# A minibinder on the surface of a bacterial thymidylate synthase-like protein

The surface covered by this 73-residue minibinder comprised a helix with exposed hydrophobic side chains, an adjoining loop rich in nonpolar and aromatic residues, and a polar patch bordered by charged groups. It belonged to a bacterial thymidylate synthase/dCMP hydroxymethylase domain-containing protein. Nothing here was measured: structures and outcomes alike were computed.

Target sequence: MKQIITKTAGLAWQTALKCVDEEGHKVKDGVKDLKEVMNVFLTVENPDQSDLILEKFADQAMVDWMRKNFLSLEPVANWGYSYGQRFTDYYGIDQIAGIVEKLKKNQESKSATITLMDPKGDVGHMPCIVALDFKIRDGKLMTTAFFRSQDVGKKIYADIICLGEISKKIADAVNTKNGELNILIVSLHLYEEDRDKFTPVLKS

Starting binder: KSIAQEIVDELAEENKLFKDMLEAAGIKDEVVNGGLTDEEVFEVLEEKLSPYFDDMDNLNFFLEKLREKYDAQ

A model of the two together, with the target as the first chain:
Amino acid sequence: MKQIITKTAGLAWQTALKCVDEEGHKVKDGVKDLKEVMNVFLTVENPDQSDLILEKFADQAMVDWMRKNFLSLEPVANWGYSYGQRFTDYYGIDQIAGIVEKLKKNQESKSATITLMDPKGDVGHMPCIVALDFKIRDGKLMTTAFFRSQDVGKKIYADIICLGEISKKIADAVNTKNGELNILIVSLHLYEEDRDKFTPVLKS
Amino acid sequence: KSIAQEIVDELAEENKLFKDMLEAAGIKDEVVNGGLTDEEVFEVLEEKLSPYFDDMDNLNFFLEKLREKYDAQ
């Protein structure tokens, strides 16, 4: 298992890119070639903090769309999904509100976890984020996310930003500081077609 | 407009997140103004939408469902 600890989302992006570039193995996704490192554990100590890497290289259109996806109560078409619906209207259940109420009642709870999987409905597609877990320790909210898959070039920074926004919202609602974001990624990968596009991030 | 284009426009009118995806991908201007055939519409969708799906399996599933609506015309 590869462990990466960085201060901010842009540093996490850069370090994860270097990891895949240097240590990745060739795999296929359909007709596309990719490089992959399996079972990466990534810590972002200050997920809310911006940095020069994000400012210079992040695709704002991707960040904006990911944020809309994380907030949308409607899936992409009636046969798709959105993370917003799975977070806050999952079969009529607001899982985020449930976490807030649980942590208000018992800040030291060990059972503040949500699932984004649908064993019945996820027959042709499957979200990359599997579960989120929340703990309040040492006066701060520590968030752990489980990803079955993560595109280190196109998406990782947008997911970190949006997860940081969710964790900050929860931390504010339960009157605690926002702490680190920990991420387990089973398939951390870069599509070969994207390698040159993200070389500036890797070399910055 | 081609039949595929009308289906895309109808879905975008009904579903805001899909409309936002088309805008993020830059598809709206190319598809609307390009005079594309049905096949060309699906080719543009496959090419431009792939970054907004978690993997190729998810994209292919989405496009298969869209093709079913097209085939039902």

Each variant carried a single change, made by a script to the incumbent, meaning the best design up to that point.

## Along the target's helix and hydrophobic loop

The change p.Leu17Glu, in the binder's second helix, was predicted to be damaging. The leucine had rested against target Lys68, Asn69, Ser72 and Val76, where the helix gave way to the loop. Glutamate stayed against Asn69 and Val76, reached Pro75 and hydrogen-bonded to Ser72, but left Lys68. The new bond probably did not repay the cost of drawing a carboxylate out of water into a partly nonpolar site.

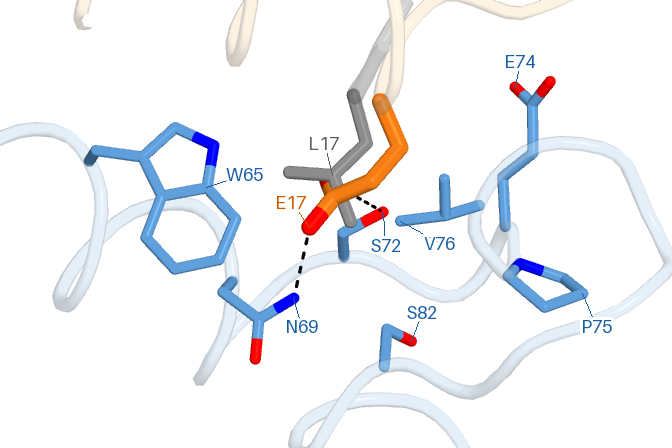
The p.Leu17Glu site, with the old side chain in gray, the new one in orange and target residues, including Asn69, Ser72 and Val76, in blue. Only one of the repeated predictions is pictured each time, with dashes for its possible hydrogen bonds; some don't hold up in repeat predictions, and the text doesn't count them.

In the binder's fifth helix, p.Phe62Ile was predicted to be strongly damaging. Phenylalanine had lain across target Val76, Ala77 and Trp79, with its backbone hydrogen-bonded to Trp79. Isoleucine retained only the packing against Trp79, and binder Leu11 also lost touch with target Ala77. A shorter, branched side chain apparently could not cover the loop as the flat ring had.

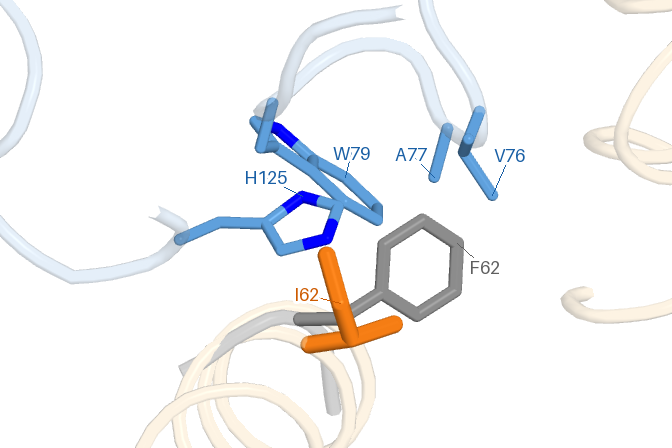
The p.Phe62Ile change beside target Val76, Ala77 and Trp79.

The prediction for p.Pro51Gly, in the binder's fourth helix, was advantageous. Proline had leaned on target Lys154 and made a backbone hydrogen bond to Lys155, whereas glycine only grazed these residues and Met62. The gains lay elsewhere: binder Phe53 met target Val76, binder Ala24 met target Ala61, and the backbone of binder Leu17 bonded to target Trp65. Removing the rigid ring may have let the binder settle differently. This variant became the incumbent.

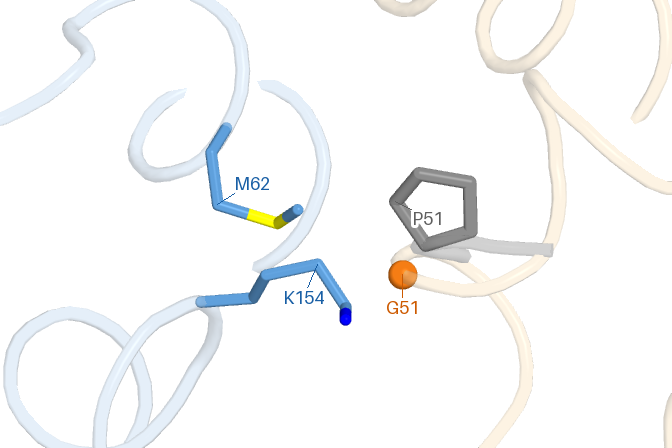
The p.Pro51Gly change with target Met62 and Lys154.

At the end of the binder's first helix, p.Glu14Tyr was predicted to be damaging. Glutamate had only brushed target Glu74 and Asn78, and tyrosine found no lasting partner. Nearby, binder Asn15 lost its hydrogen bond to the backbone of target Pro75, and the backbone of binder Lys16 lost its bond to target Glu74. The harm therefore seemed indirect, arising from a disturbance of the neighbouring residues.

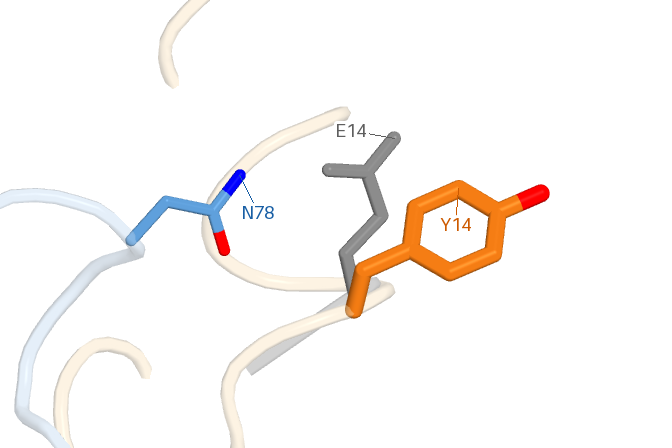
The p.Glu14Tyr change near target Asn78.

A strongly damaging effect was predicted for p.Tyr52Trp, in the binder's fourth helix. Tyrosine had sat against target Met62 and Trp65, and tryptophan kept both while extending to Ala61. However, binder Ala24 parted from target Ala61 and Trp65, and binder Leu17 from target Ser72. The larger ring may have won its extra contact by crowding the binder's second helix, which shared this face of the target.

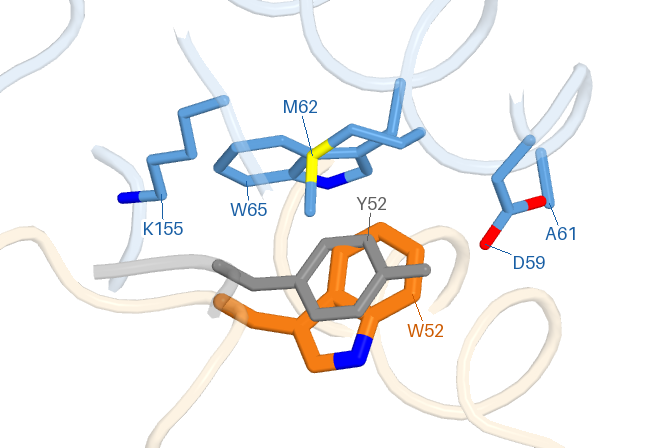
The p.Tyr52Trp change against target Ala61, Met62 and Trp65.

Back in the second helix, p.Leu17Lys was predicted to be severely damaging. In the incumbent, leucine touched target Trp65, Lys68, Asn69, Ser72 and Val76. Lysine hydrogen-bonded to Asn69 and the Glu74 backbone, but gave up Lys68, Ser72 and the backbone bond to Trp65. With either charge now disfavoured despite new hydrogen bonds, the site appeared to value leucine's nonpolar fit more than polar pairing.

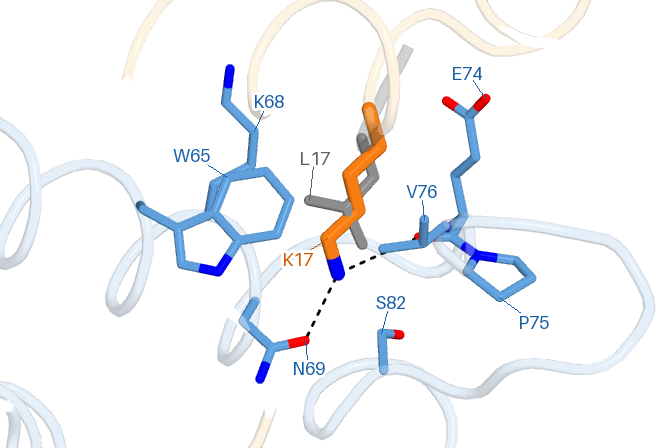
The p.Leu17Lys change among target Trp65, Lys68, Asn69, Glu74 and Val76.

One turn along that helix, p.Asp20Leu was also predicted to be strongly damaging. Aspartate had formed a salt bridge with target Lys68. Leucine still touched that lysine and added target Trp65, but could not pair with the charge, and binder Ala24 lost its own contact with Trp65. This edge of the hydrophobic patch probably needed a counter-charge more than extra nonpolar surface.

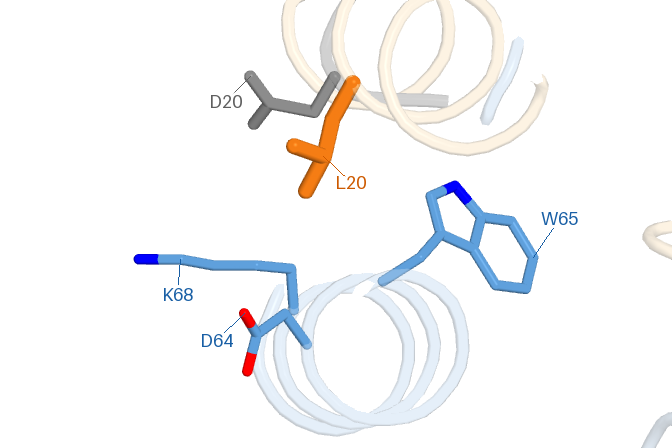
The p.Asp20Leu change with target Asp64, Trp65 and Lys68.

## The polar patch and its flanks

The change p.Asn58Ile, in the binder's fifth helix, was predicted to be highly damaging. Asparagine had lain against target His125 while hydrogen-bonding to Tyr81 and the Met126 backbone. Isoleucine touched His125 and Met126, but made neither bond and no longer engaged Tyr81. It may have covered polar target groups without offering enough in return.

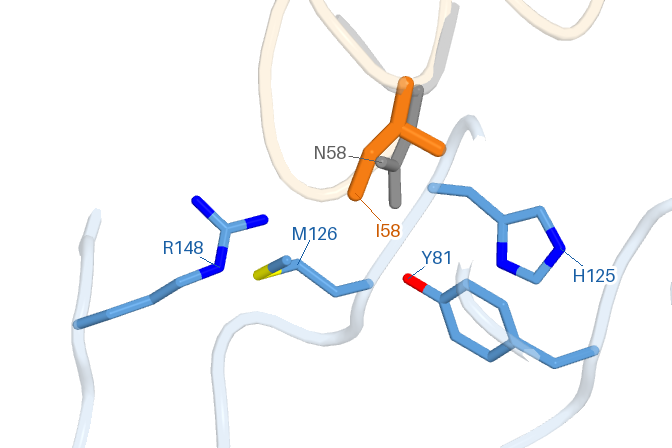
The p.Asn58Ile change beside target Tyr81, His125 and Met126.

In the binder loop preceding that helix, p.Asp54Pro came out as damaging in the prediction. Aspartate had hydrogen-bonded to target Tyr81 and Tyr83, formed a salt bridge with Lys155 and nestled against Pro127 and Cys128. Proline kept only the Cys128 contact. Loss of this polar network was the likeliest cause, although proline's constraint on the backbone could have contributed.

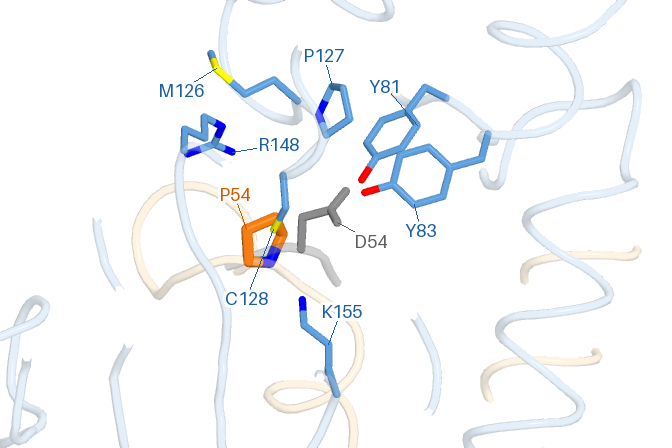
The p.Asp54Pro change among target Tyr81, Tyr83, Cys128 and Lys155.

The variant carrying p.Met21Trp, in the binder's second helix, was predicted to be damaging. Tryptophan touched the same target residues as methionine, Trp65 and Val76, so its bulk brought no new partner. Meanwhile binder Leu17 lost its hold on target Trp65, and binder Asn15 its bond to target Pro75. Flexible methionine presumably fitted this space with less disturbance to its neighbours.

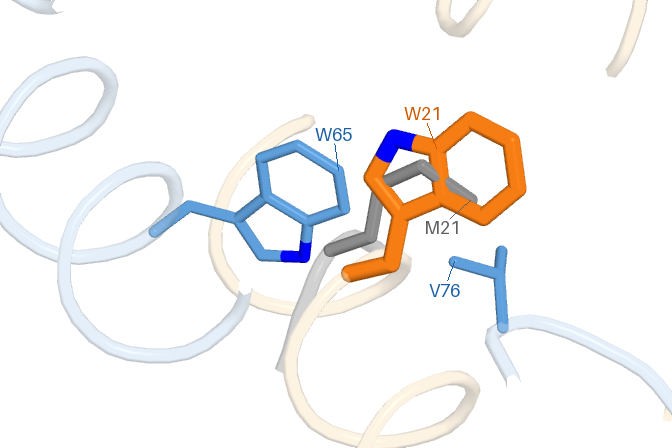
The p.Met21Trp change with target Trp65 and Val76.

At the start of the binder's fifth helix, p.Met56Ser was predicted to be tolerated, with no clear gain or loss. Methionine's packing against target Asp29, Lys32 and Tyr191 gave way to a hydrogen bond from serine to Asp29. The exchange seemed roughly even, suggesting that this position did not require a hydrophobic side chain. The incumbent kept its methionine.

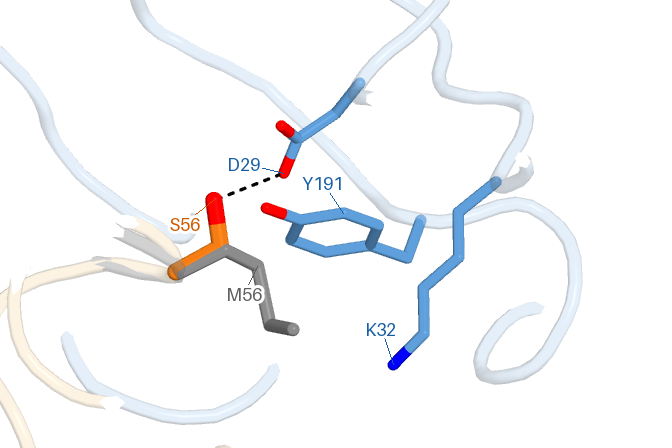
The p.Met56Ser change near target Asp29, Lys32 and Tyr191.

## The target loop from Pro75 to Tyr81

In the loop between the binder's first two helices, p.Asn15Gln was likewise predicted to be tolerated. Asparagine had hydrogen-bonded to target Asn78 and the Pro75 backbone, and touched Ala77. The longer glutamine lost those bonds but lay against Val76 and Ala77, which may have compensated. The change was not carried forward.

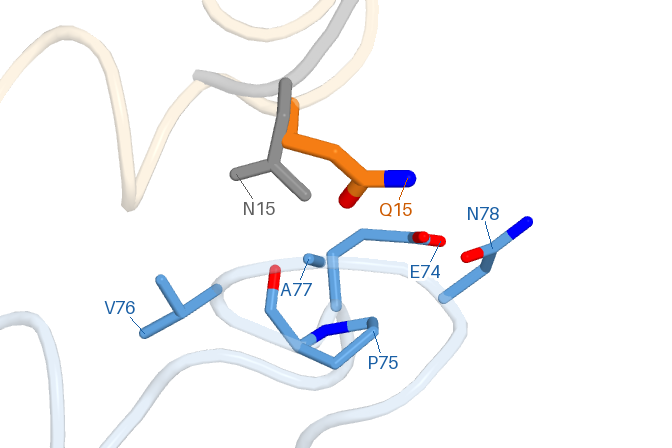
The p.Asn15Gln change along target Pro75, Val76, Ala77 and Asn78.

At the same position, p.Asn15Ser was predicted to be advantageous. Serine gave up asparagine's contacts with target Ala77 and Asn78, but hydrogen-bonded to the backbone of Val76 as well as Pro75. Binder Phe62 also regained target Val76, although binder Leu11 slipped off target Trp79. A short hydroxyl side chain plausibly suited a close approach to the target's main chain better than either amide. The new incumbent carried Ser15 together with Gly51.

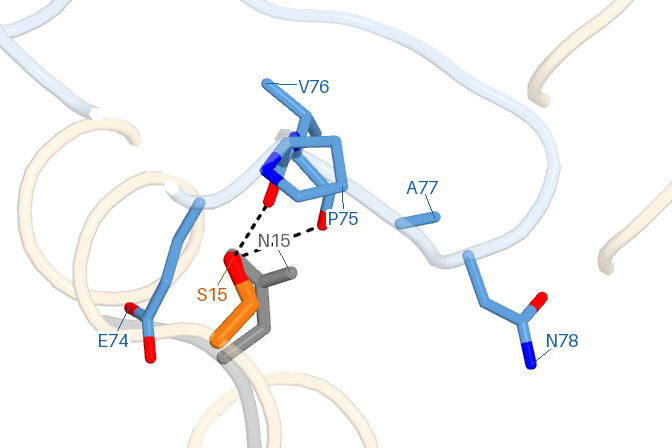
The p.Asn15Ser change along target Pro75, Val76, Ala77 and Asn78.

Shortening a side chain in the binder's fifth helix with p.Leu66Val was predicted to be tolerated. Leucine had only skimmed target Trp79 in the incumbent, and valine made no persistent contact with the target. There was apparently little to lose at this peripheral position, and the incumbent stood.

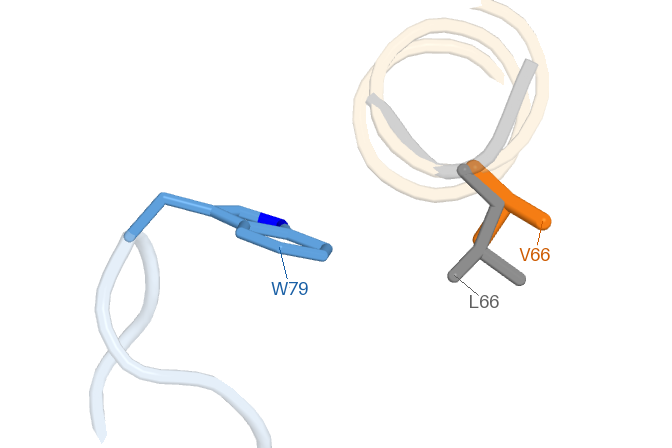
The p.Leu66Val change near target Trp79.

For p.Asn58Trp, earlier in that helix, the prediction was again a tolerated change, and it was not retained. Tryptophan lost asparagine's hydrogen bonds to target Tyr81 and Met126, but spread across Trp79, Gly80, Tyr81 and His125. Those bonds were therefore replaceable. Broad aromatic packing that still engaged Tyr81 may have supplied the compensation that the smaller isoleucine could not.

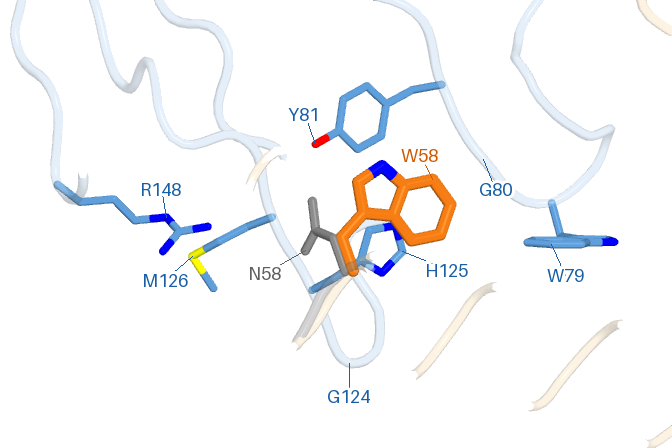
The p.Asn58Trp change against target Trp79, Gly80, Tyr81 and His125.

## The helix–loop junction and the strand edge

In the binder's second helix, p.Leu17Trp was predicted to be strongly damaging. Tryptophan kept leucine's packing against target Trp65 and Val76 and hydrogen-bonded to Asn69 and the Tyr81 backbone, but abandoned Lys68, Ser72 and Pro75. Binder Ser15 also lost its bonds to the target backbone. Taken with glutamate and lysine, this suggested that the site selected for leucine's size and shape as well as its nonpolar character.

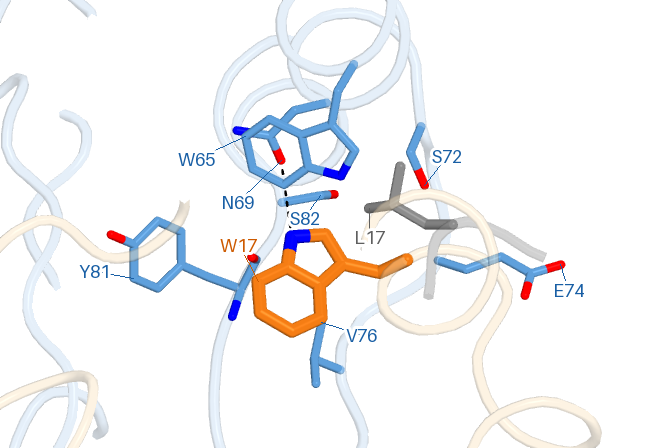
The p.Leu17Trp change among target Trp65, Asn69, Val76 and Tyr81.

The change p.Met56Arg, at the start of the binder's fifth helix, was predicted to be advantageous and joined the incumbent. Arginine kept methionine's contacts with target Asp29 and Lys32 but lost Tyr191, while binder Leu11 returned to target Trp79. Attraction to Asp29 was conceivable, yet no salt bridge appeared, and the arginine sat close to the like charge of Lys32. The contacts did not clearly explain the gain.

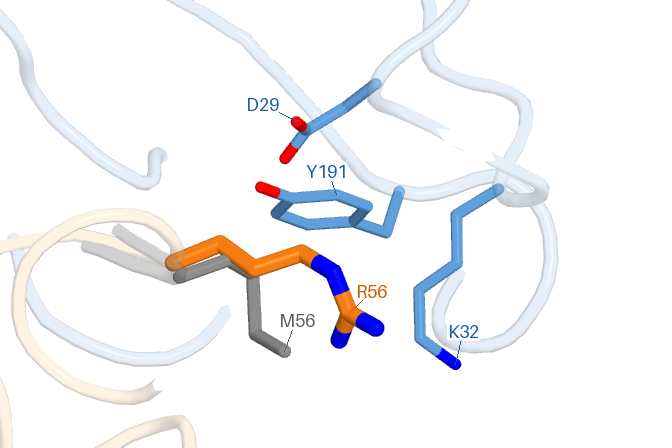
The p.Met56Arg change near target Asp29, Lys32 and Tyr191.

## The interface as a whole

The best design combined p.Pro51Gly, p.Asn15Ser and p.Met56Arg. It was predicted to be far better than the starting binder, and its interface was modelled with confidence.

Final binder: KSIAQEIVDELAEESKLFKDMLEAAGIKDEVVNGGLTDEEVFEVLEEKLSGYFDDRDNLNFFLEKLREKYDAQ

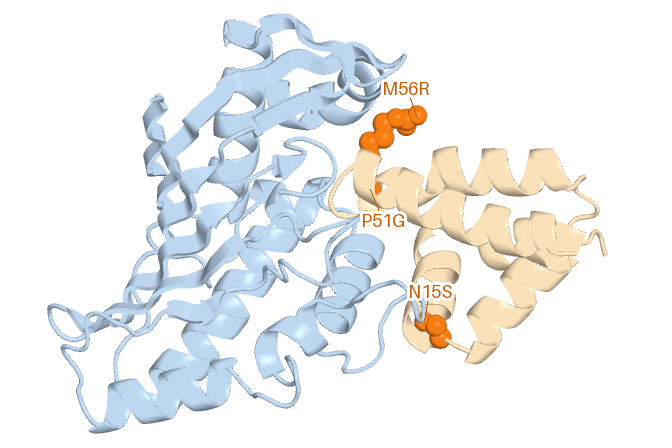
The whole final complex, with the target in pale blue, the binder in pale orange and the side chains that differ from the start as orange spheres.

The predictions favoured a closely fitted hydrophobic face over target Trp65, Val76 and Trp79. On the binder, this meant leucine at 17, flexible methionine at 21, tyrosine at 52 and phenylalanine at 62. Binder Leu11, Phe18 and Phe61 also lay in the interface, but were never varied. Around that face, the predictions favoured acidic binder side chains, with Asp20 facing target Lys68 and Asp54 facing target Tyr81 and Tyr83. At binder position 58 they accepted asparagine or tryptophan, both of which reached target Tyr81.

Small residues were preferred at binder position 15, where serine bonded to the target backbone, and at 51, where glycine may have eased the fit. Arginine was preferred at 56 for uncertain reasons, while shortening 66 made little difference. The predictions argued against charge at 17, tryptophan at 17, 21 or 52, isoleucine at 58 or 62, and the nonpolar replacements tried at 20 and 54. They seldom rewarded a new contact when the neighbouring binder residues lost theirs.